# Nanobody mutants against a YafQ family toxin

The target was a bacterial YafQ family toxin from a type II toxin-antitoxin system.

Target sequence: MFEVKYTTRFKKDYKLLKKRGCDMNKLLDVIDVLREGRELPPQYKDHPLRGDYEGHRDCHIEPDWILIYYKNENTLVLSLTRTGTHSDVF

Starting nanobody, numbered sequentially: QVQLVESGGGLVQAGGSLRLSCAASGYTSSIDTMGWFRQAPGKEREGVAAMLIYLDDTLYADSVKGRFTISRDKGKNTVYLQMDSLKPEDTATYYCAASYSPLRFRKWDHWGQGTQVTVSS

Backbone model:
């Protein structure tokens, strides 16, 4: 079981998406899977990132709703870095 | 290492109000979410309300939206459930729970002993 951490930017992203009327339960469901150390089902298109987000992963809550996160397997920390549309995050 | 103590349950007439309290003690600094569940006889335990402490957000079951309000005492590890416009269907044992992550209704890490709420017609 991973300990979940939130960046300041992720907290702002969360509030923005909630204000837009997104179904935040979908995001919380994905976080729950990741926290348990389970693999995301293929529809979430989970994949590694490079560049500015080196070491991070990207998964799709919905086709145009992404979650950027980082897992440290040694410390068992799941860091939630960003969430939103591609334009919000990149 | 974390203990949760509920209070405020009782008997109330339909349309009335109650306020439940849940005090958390022990090593509480890692608690991310506190919430309320209920279980009526012969039914599965169901989530009622949750306070996502670090995300500063609240979640409610559809059956209680607009009637119940979860809140937290600043600087204390105490959450409250204000229950207004109570119905006989709200009769249940109410449990406080705590989690180290933002959960909806999966495995929660700590549970209280429960407090009875009975709503008479």
């Amino acid at each position: 079981m991973f300990e979940v951490k939130y960046t300041t930017r992720f907290k702002k992203d969360y509030k923005l998406l909630k204000k837009r009327g997104c179904d935040m339960n979908k995001l919380l469901d994905v976080i729950d899977v990741l926290r348990e150390g389970r693999e995301l089902p293929p529809q979430y298109k989970d994949h590694p990132l490079r560049g500015d987000y080196e070491g991070h992963r990207d998964c799709h809550i919905e086709p145009d709703w992404i979650l950027i996160y980082y897992k440290n397997e040694n410390t068992l920390v799941l860091s939630l870095t960003r969430t939103g549309t591609h334009s919000d995050v990149f | 290492q974390v203990q949760l103590v509920e209070s405020g349950g009782g008997l109330v007439q339909a349309g009335g109000s109650l306020r439940l309290s849940c005090a958390a003690s022990g090593y509480t600094s890692s608690i991310d979410t506190m919430g309320w569940f209920r279980q009526a006889p012969g039914k599965e335990r169901e989530g009622v309300a949750a306070m996502l402490i670090y995300l500063d957000d609240t979640l409610y079951a559809d059956s209680v939206k607009g009637r119940f309000t979860i809140s937290r005492d600043k600087g204390k590890n105490t959450v409250y459930l204000q229950m207004d416009s109570l119905k006989p269907e709200d009769t249940a044992t109410y449990y406080c729970a705590a989690s180290y992550s933002p959960l909806r209704f999966r495995k929660w890490d700590h549970w209280g002993q429960g407090t009875q709420v009975t709503v008479s017609s």

All structures were computed, and every effect on binding reflects a prediction model's assessment of the interface rather than a measurement.

## Asp56Glu/Asp57Tyr/Leu103Trp

In the binder's CDR2, Asp56 grazed target Lys15, while Asp57 lay against target Tyr14 and Lys18, hydrogen-bonding to the first and forming a salt bridge with the second. CDR3 Leu103 rested on target Asp32.

The mutant ranked lower than the starting design, which remained the template. No reliable binding pose emerged. Removing the charge at 57 or adding bulk could have been responsible, but the mutations were not separated.

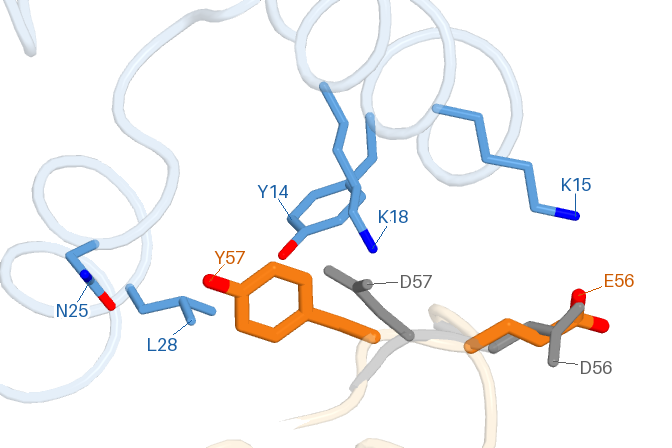
Asp57Tyr and Asp56Glu near target Tyr14, Lys15 and Lys18, with old side chains gray, new ones orange and target residues blue. Dashes in these pictures mark polar contacts in a single prediction; some don't hold up in repeat predictions, and the text doesn't count them.

## Leu103Asn

Binder Leu103 held a nonpolar side chain against the target's acidic Asp32.

Asparagine outperformed it in silico and entered the template. Asn103 contacted target Leu28 and Asp32 and hydrogen-bonded to Asp29, while binder Ser30 gained a hydrogen bond to target Glu3. An amide probably suited this acidic stretch better than a hydrocarbon.

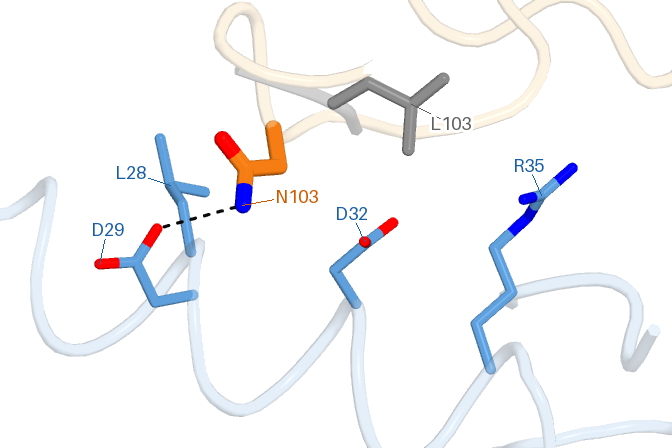
Leu103Asn with target Leu28, Asp29 and Asp32.

## Asp32Gly

The binder's own Asp32, in CDR1, leaned on and hydrogen-bonded to Tyr6 in a target strand.

The mutant ranked level with the template and was not kept. Glycine made no lasting contact, and hydrogen bonds to target Glu3, Asn25 and Arg35 also disappeared. The contacts did not explain why these losses were tolerated.

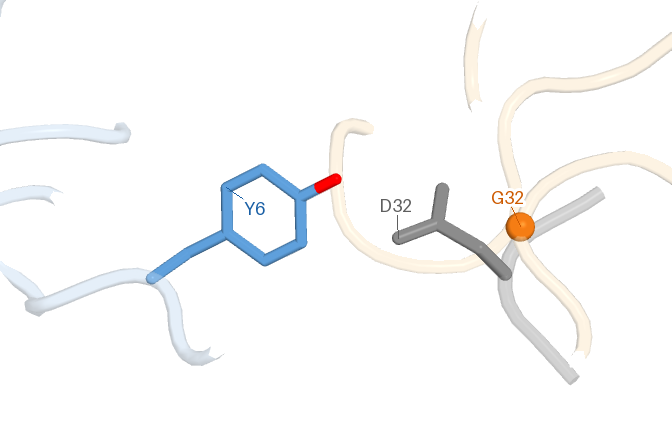
Asp32Gly beside target Tyr6.

## Leu55Ile

CDR2 Leu55 nestled against the target's aromatic Tyr6, Phe10 and Tyr14.

This mutant was expected to be a much weaker binder and was dropped. Ile55 touched the tyrosines but missed Phe10, and the Ser30 bond to target Glu3 was lost. Isoleucine branches closer to the backbone, which probably limited its reach among the rings.

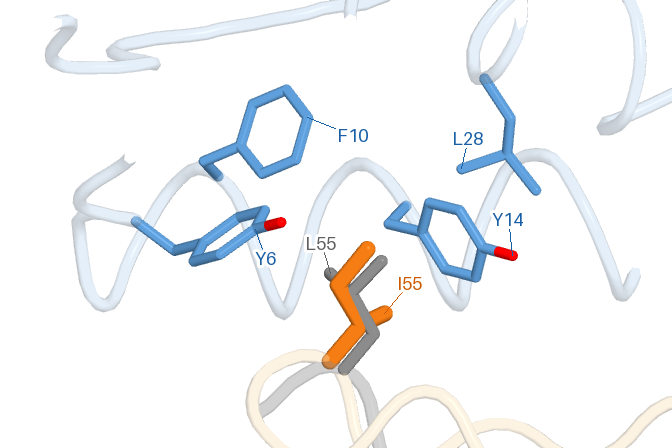
Leu55Ile among target Tyr6, Phe10 and Tyr14.

## Tyr54Glu

CDR2 Tyr54 lay against target Tyr6.

Glutamate was predicted to be tolerated, without advantage, so the template stood. Glu54 kept that contact and formed a salt bridge with target Lys11, suggesting that the ring was dispensable. In CDR3, Arg104 took over the contacts with target Leu28 and Asp29 from Asn103, so gains and losses may have cancelled.

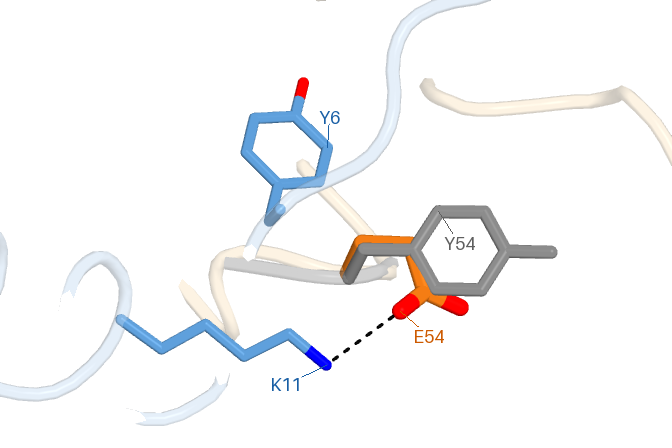
Tyr54Glu with target Tyr6 and Lys11.

## Leu52Ile

CDR2 Leu52 made a hydrophobic contact with Leu28 on a target helix.

The mutant ranked higher and became the template. Ile52 still met Leu28, and binder Leu55 now also touched target Lys11, although CDR3 shed some contacts. The branched side chain may have settled CDR2 more favorably.

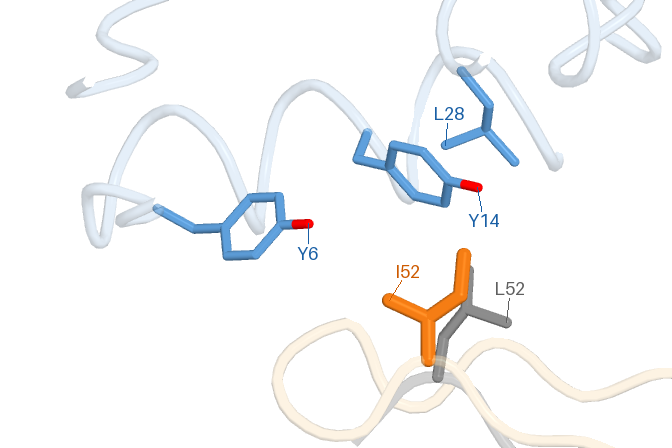
Leu52Ile near target Tyr6, Tyr14 and Leu28.

## Leu55Gln

Binder Leu55 now touched target Tyr6, Phe10, Lys11 and Tyr14.

Glutamine was predicted to be severely damaging and was rejected. The model could no longer place the nanobody reliably. A polar amide was presumably a poor substitute for leucine in this largely aromatic patch.

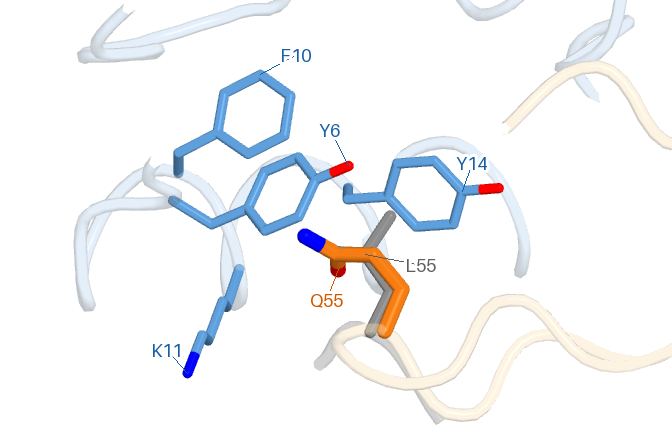
Leu55Gln with target Tyr6, Phe10, Lys11 and Tyr14.

## Asp32Glu/Ile52Val/Pro102Ile

Binder Asp32 touched and hydrogen-bonded to target Tyr6, Ile52 met target Leu28, and CDR3 Pro102 covered target Leu28 and Ile31.

The combination underperformed in silico and was set aside. Glu32 kept its hydrogen bond, and Ile102 spread onto target Tyr6 and Asp32, but the shorter Val52 only brushed Leu28. Looser packing at 52 was one possible cause, though no mutant isolated it.

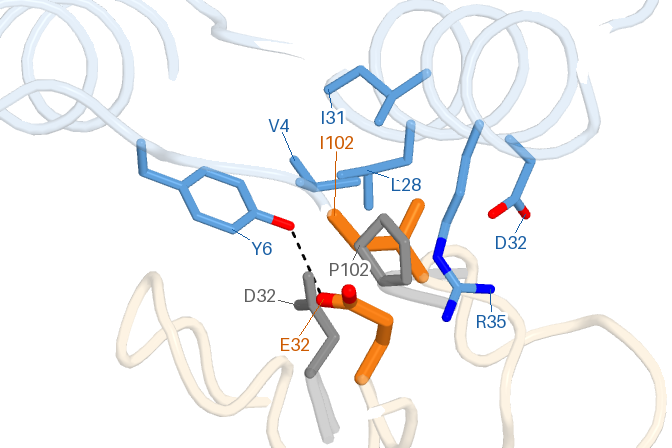
Pro102Ile and Asp32Glu with target Tyr6, Leu28, Ile31 and Asp32.

## Asp32Gly on the Ile52 template

Binder Asp32 still lay against target Tyr6 and hydrogen-bonded to it.

This time glycine ranked worse, and the template was retained. The pose shifted: Gly32 only skimmed target Arg35, binder Ser30 moved from target Glu3 to Arg35, and binder Tyr54 left target Tyr6 for Val4 and Ile31. Aspartate apparently helped hold the pose here, so its value depended on the surrounding sequence.

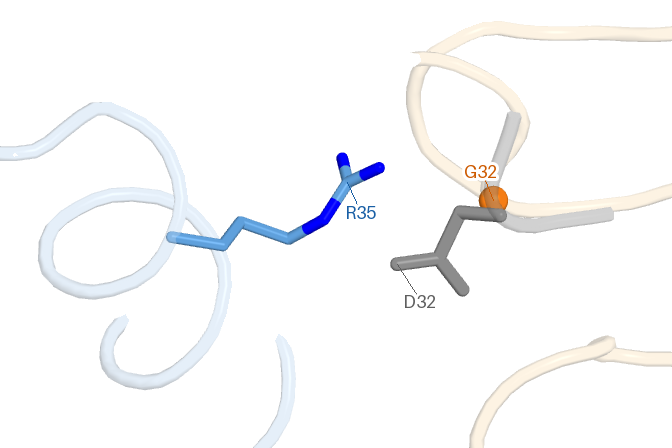
Asp32Gly near target Arg35, with the old binder superimposed on the new pose.

## Asp57Glu

Binder Asp57 sat against target Tyr14 and Lys18, with a hydrogen bond to the tyrosine and a salt bridge to the lysine.

The mutant ranked far lower and was discarded. Glu57 preserved all these interactions, so its own contacts did not explain the drop. The longer side chain may have displaced the binder, since Ser30, Leu55 and Asn103 lost contacts with target Glu3, Lys11 and Asp29, respectively.

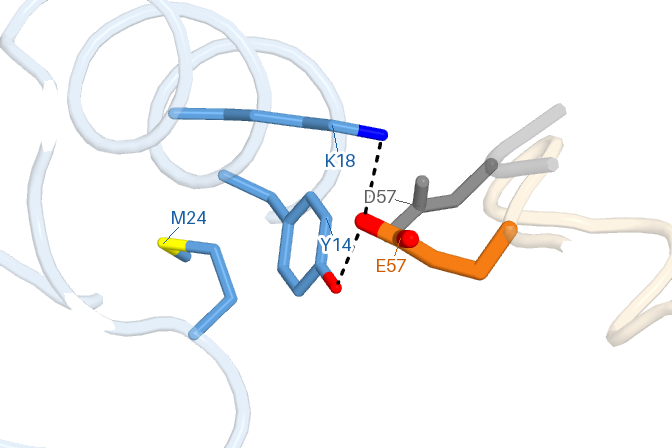
Asp57Glu with target Tyr14 and Lys18.

## Ser101Phe

CDR3 Ser101 hydrogen-bonded to target Asp32 and touched target Arg35.

A weaker binder was expected from this mutation, which was not adopted. Phe101 stayed against Arg35 but had no hydroxyl to offer Asp32, and binder Pro102 lost target Ile31. A small polar residue seemed the better match for this charged spot.

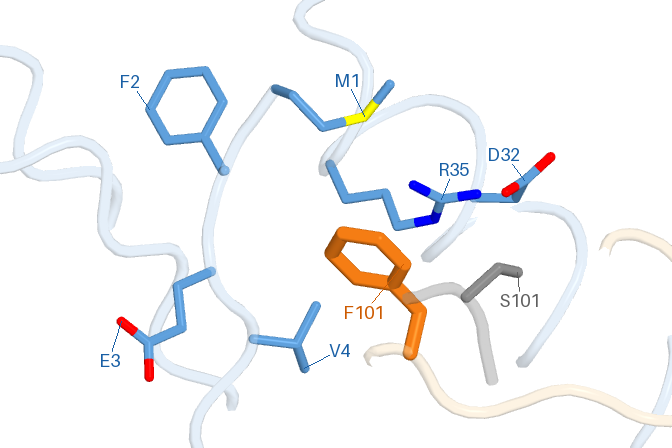
Ser101Phe near target Asp32 and Arg35.

## Leu55Ile on the Ile52 template

Binder Leu55 contacted target Tyr6, Phe10, Lys11 and Tyr14.

Isoleucine ranked worse than the template, so leucine stayed. Ile55 again missed Phe10 while keeping the other contacts, and a new backbone hydrogen bond from binder Tyr54 to target Lys11 did not compensate. The repeated loss suggested that reaching Phe10 mattered.

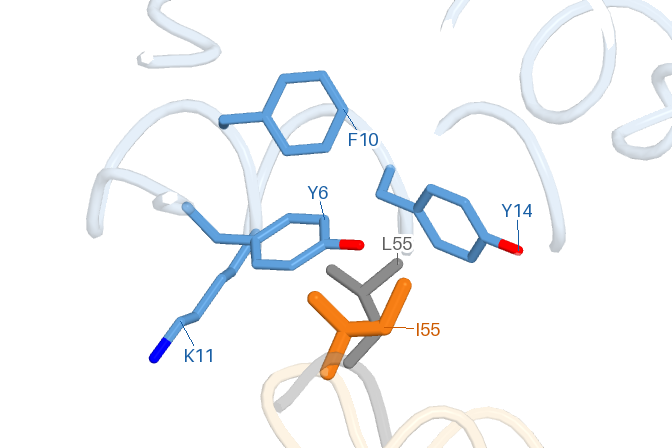
Leu55Ile with target Tyr6, Phe10, Lys11 and Tyr14.

## Tyr100Glu

CDR3 Tyr100 had only glancing contact with target Arg35.

Glutamate was predicted to be damaging and was not carried forward. Glu100 formed no salt bridge with the arginine, and binder Ser30 came away from target Glu3. The cause was unclear, though the tyrosine may have supported the loop's shape.

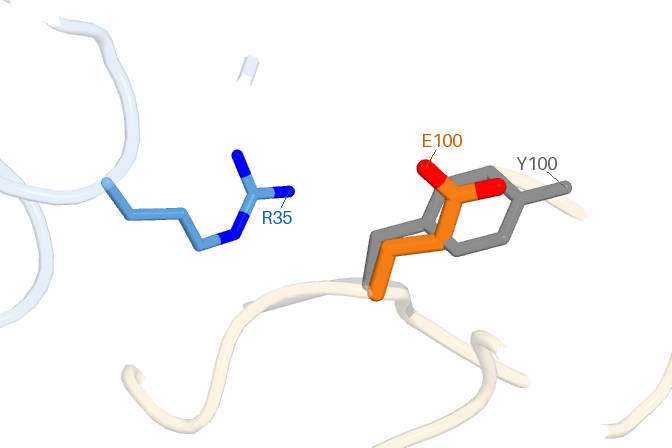
Tyr100Glu beside target Arg35.

## Pro102Phe

Binder Pro102 rested on the target's hydrophobic Leu28 and Ile31.

The mutant underperformed the template in silico and was set aside. Phe102 kept both contacts and added packing and a backbone hydrogen bond with target Asp32. However, CDR1 lost its hydrogen bonds to target Glu3 and Tyr6, so accommodating the ring may have disturbed that loop in this template.

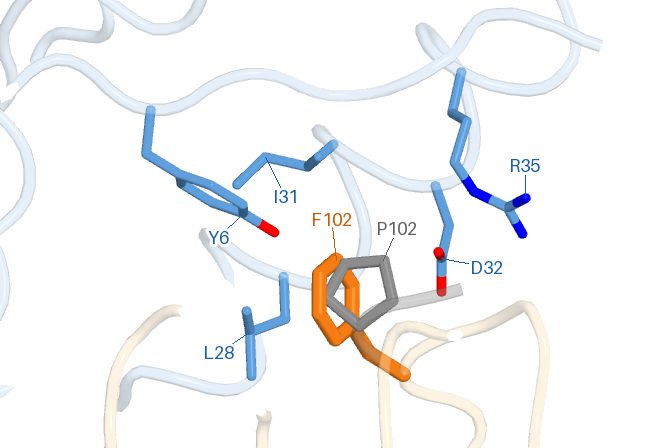
Pro102Phe with target Tyr6, Leu28, Ile31 and Asp32.

## Tyr54Gln

Binder Tyr54 still rested against target Tyr6.

Glutamine was predicted to be advantageous and joined the template. Gln54 kept that contact and hydrogen-bonded to the backbone of target Val4. Its amide can donate a hydrogen bond to the strand, which may explain why it helped where glutamate had made no difference.

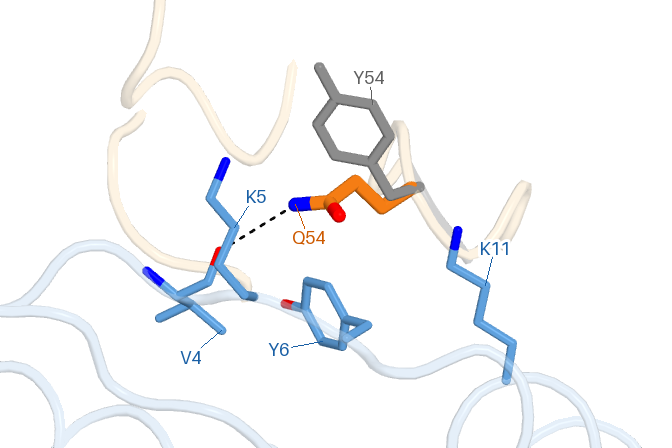
Tyr54Gln with target Val4, Tyr6 and Lys11.

## Ser30Leu/Asp32Asn/Phe105Leu

In CDR1, Ser30 touched and hydrogen-bonded to target Glu3, and Asp32 did the same with target Tyr6. CDR3 Phe105 grazed target Asn25.

The mutant ranked better and replaced the template. Leu30 lay across target Met1 and Glu3, Asn32 kept the bond to Tyr6, and Leu105 remained peripheral. The backbone of binder Tyr100 also bonded to target Arg35. Wider coverage of the target's N-terminus may have helped, but no single mutation could be credited.

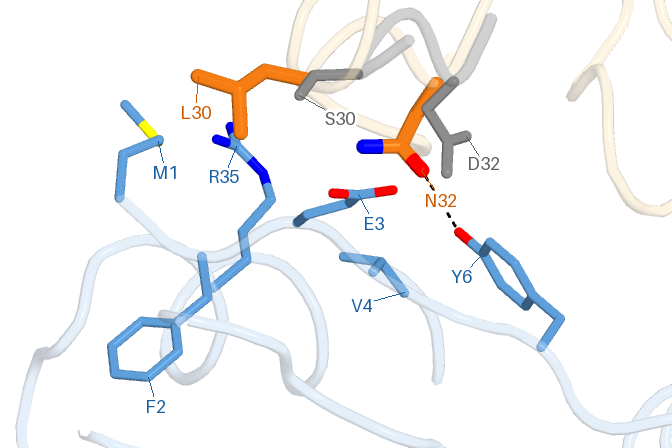
Ser30Leu and Asp32Asn with target Met1, Glu3 and Tyr6.

## Thr33Val/Pro102Phe/Lys107Pro

Binder Pro102 covered target Leu28 and Ile31, whereas CDR1 Thr33 and CDR3 Lys107 had no persistent target contact.

The combination was expected to be a stronger binder and was kept. Phe102 contacted target Val4, Leu28, Ile31 and Asp32, with a backbone hydrogen bond to Asp32. Val33 and Pro107 stayed off the target, and hydrogen bonds to target Val4, Tyr6 and Asp29 were lost. Since Pro102Phe alone had ranked lower, the accompanying or intervening mutations may have shaped the loops to accept the ring.

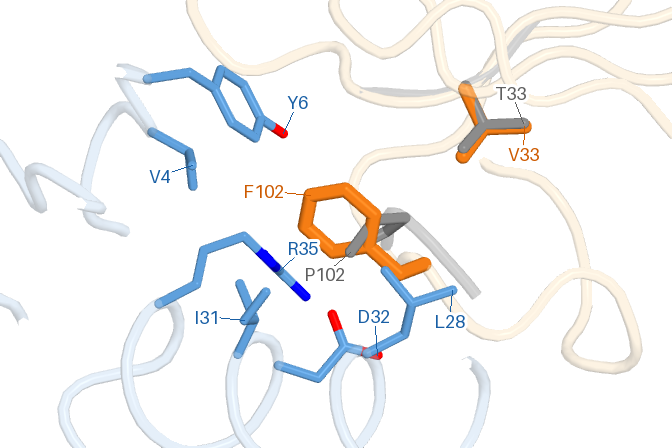
Pro102Phe and Thr33Val with target Val4, Leu28, Ile31 and Asp32.

## Final design

The last mutant was the best overall and ranked far higher than the start, with a confidently predicted interface. It carried Ser30Leu/Asp32Asn/Thr33Val/Leu52Ile/Tyr54Gln/Pro102Phe/Leu103Asn/Phe105Leu/Lys107Pro.

Final sequence: QVQLVESGGGLVQAGGSLRLSCAASGYTSLINVMGWFRQAPGKEREGVAAMIIQLDDTLYADSVKGRFTISRDKGKNTVYLQMDSLKPEDTATYYCAASYSFNRLRPWDHWGQGTQVTVSS

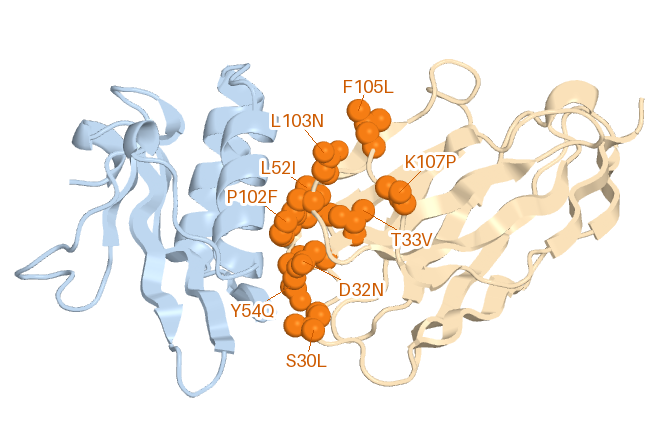
The final complex, with the target pale blue, the binder pale orange and side chains that differ from the start as orange spheres.

## What the target wants from a binder

The predictions favored a CDR2 anchor built on binder Leu55, reaching target Tyr6, Phe10 and Tyr14, and the short, acidic Asp57, engaging target Tyr14 and Lys18. Isoleucine at binder position 52 suited target Leu28, and glutamine at 54 suited the strand around target Tyr6.

In CDR3, they favored small polar residues, Ser101 and Asn103, against target Asp32, with a nonpolar residue at 102 over target Leu28 and Ile31. Phenylalanine there, like Leu30 over the target's N-terminus, was favored only in combination.

The substitutions to avoid, by these predictions, were isoleucine or glutamine at binder position 55, glutamate at 57 or 100, phenylalanine at 101 and, once Ile52 was present, glycine at 32.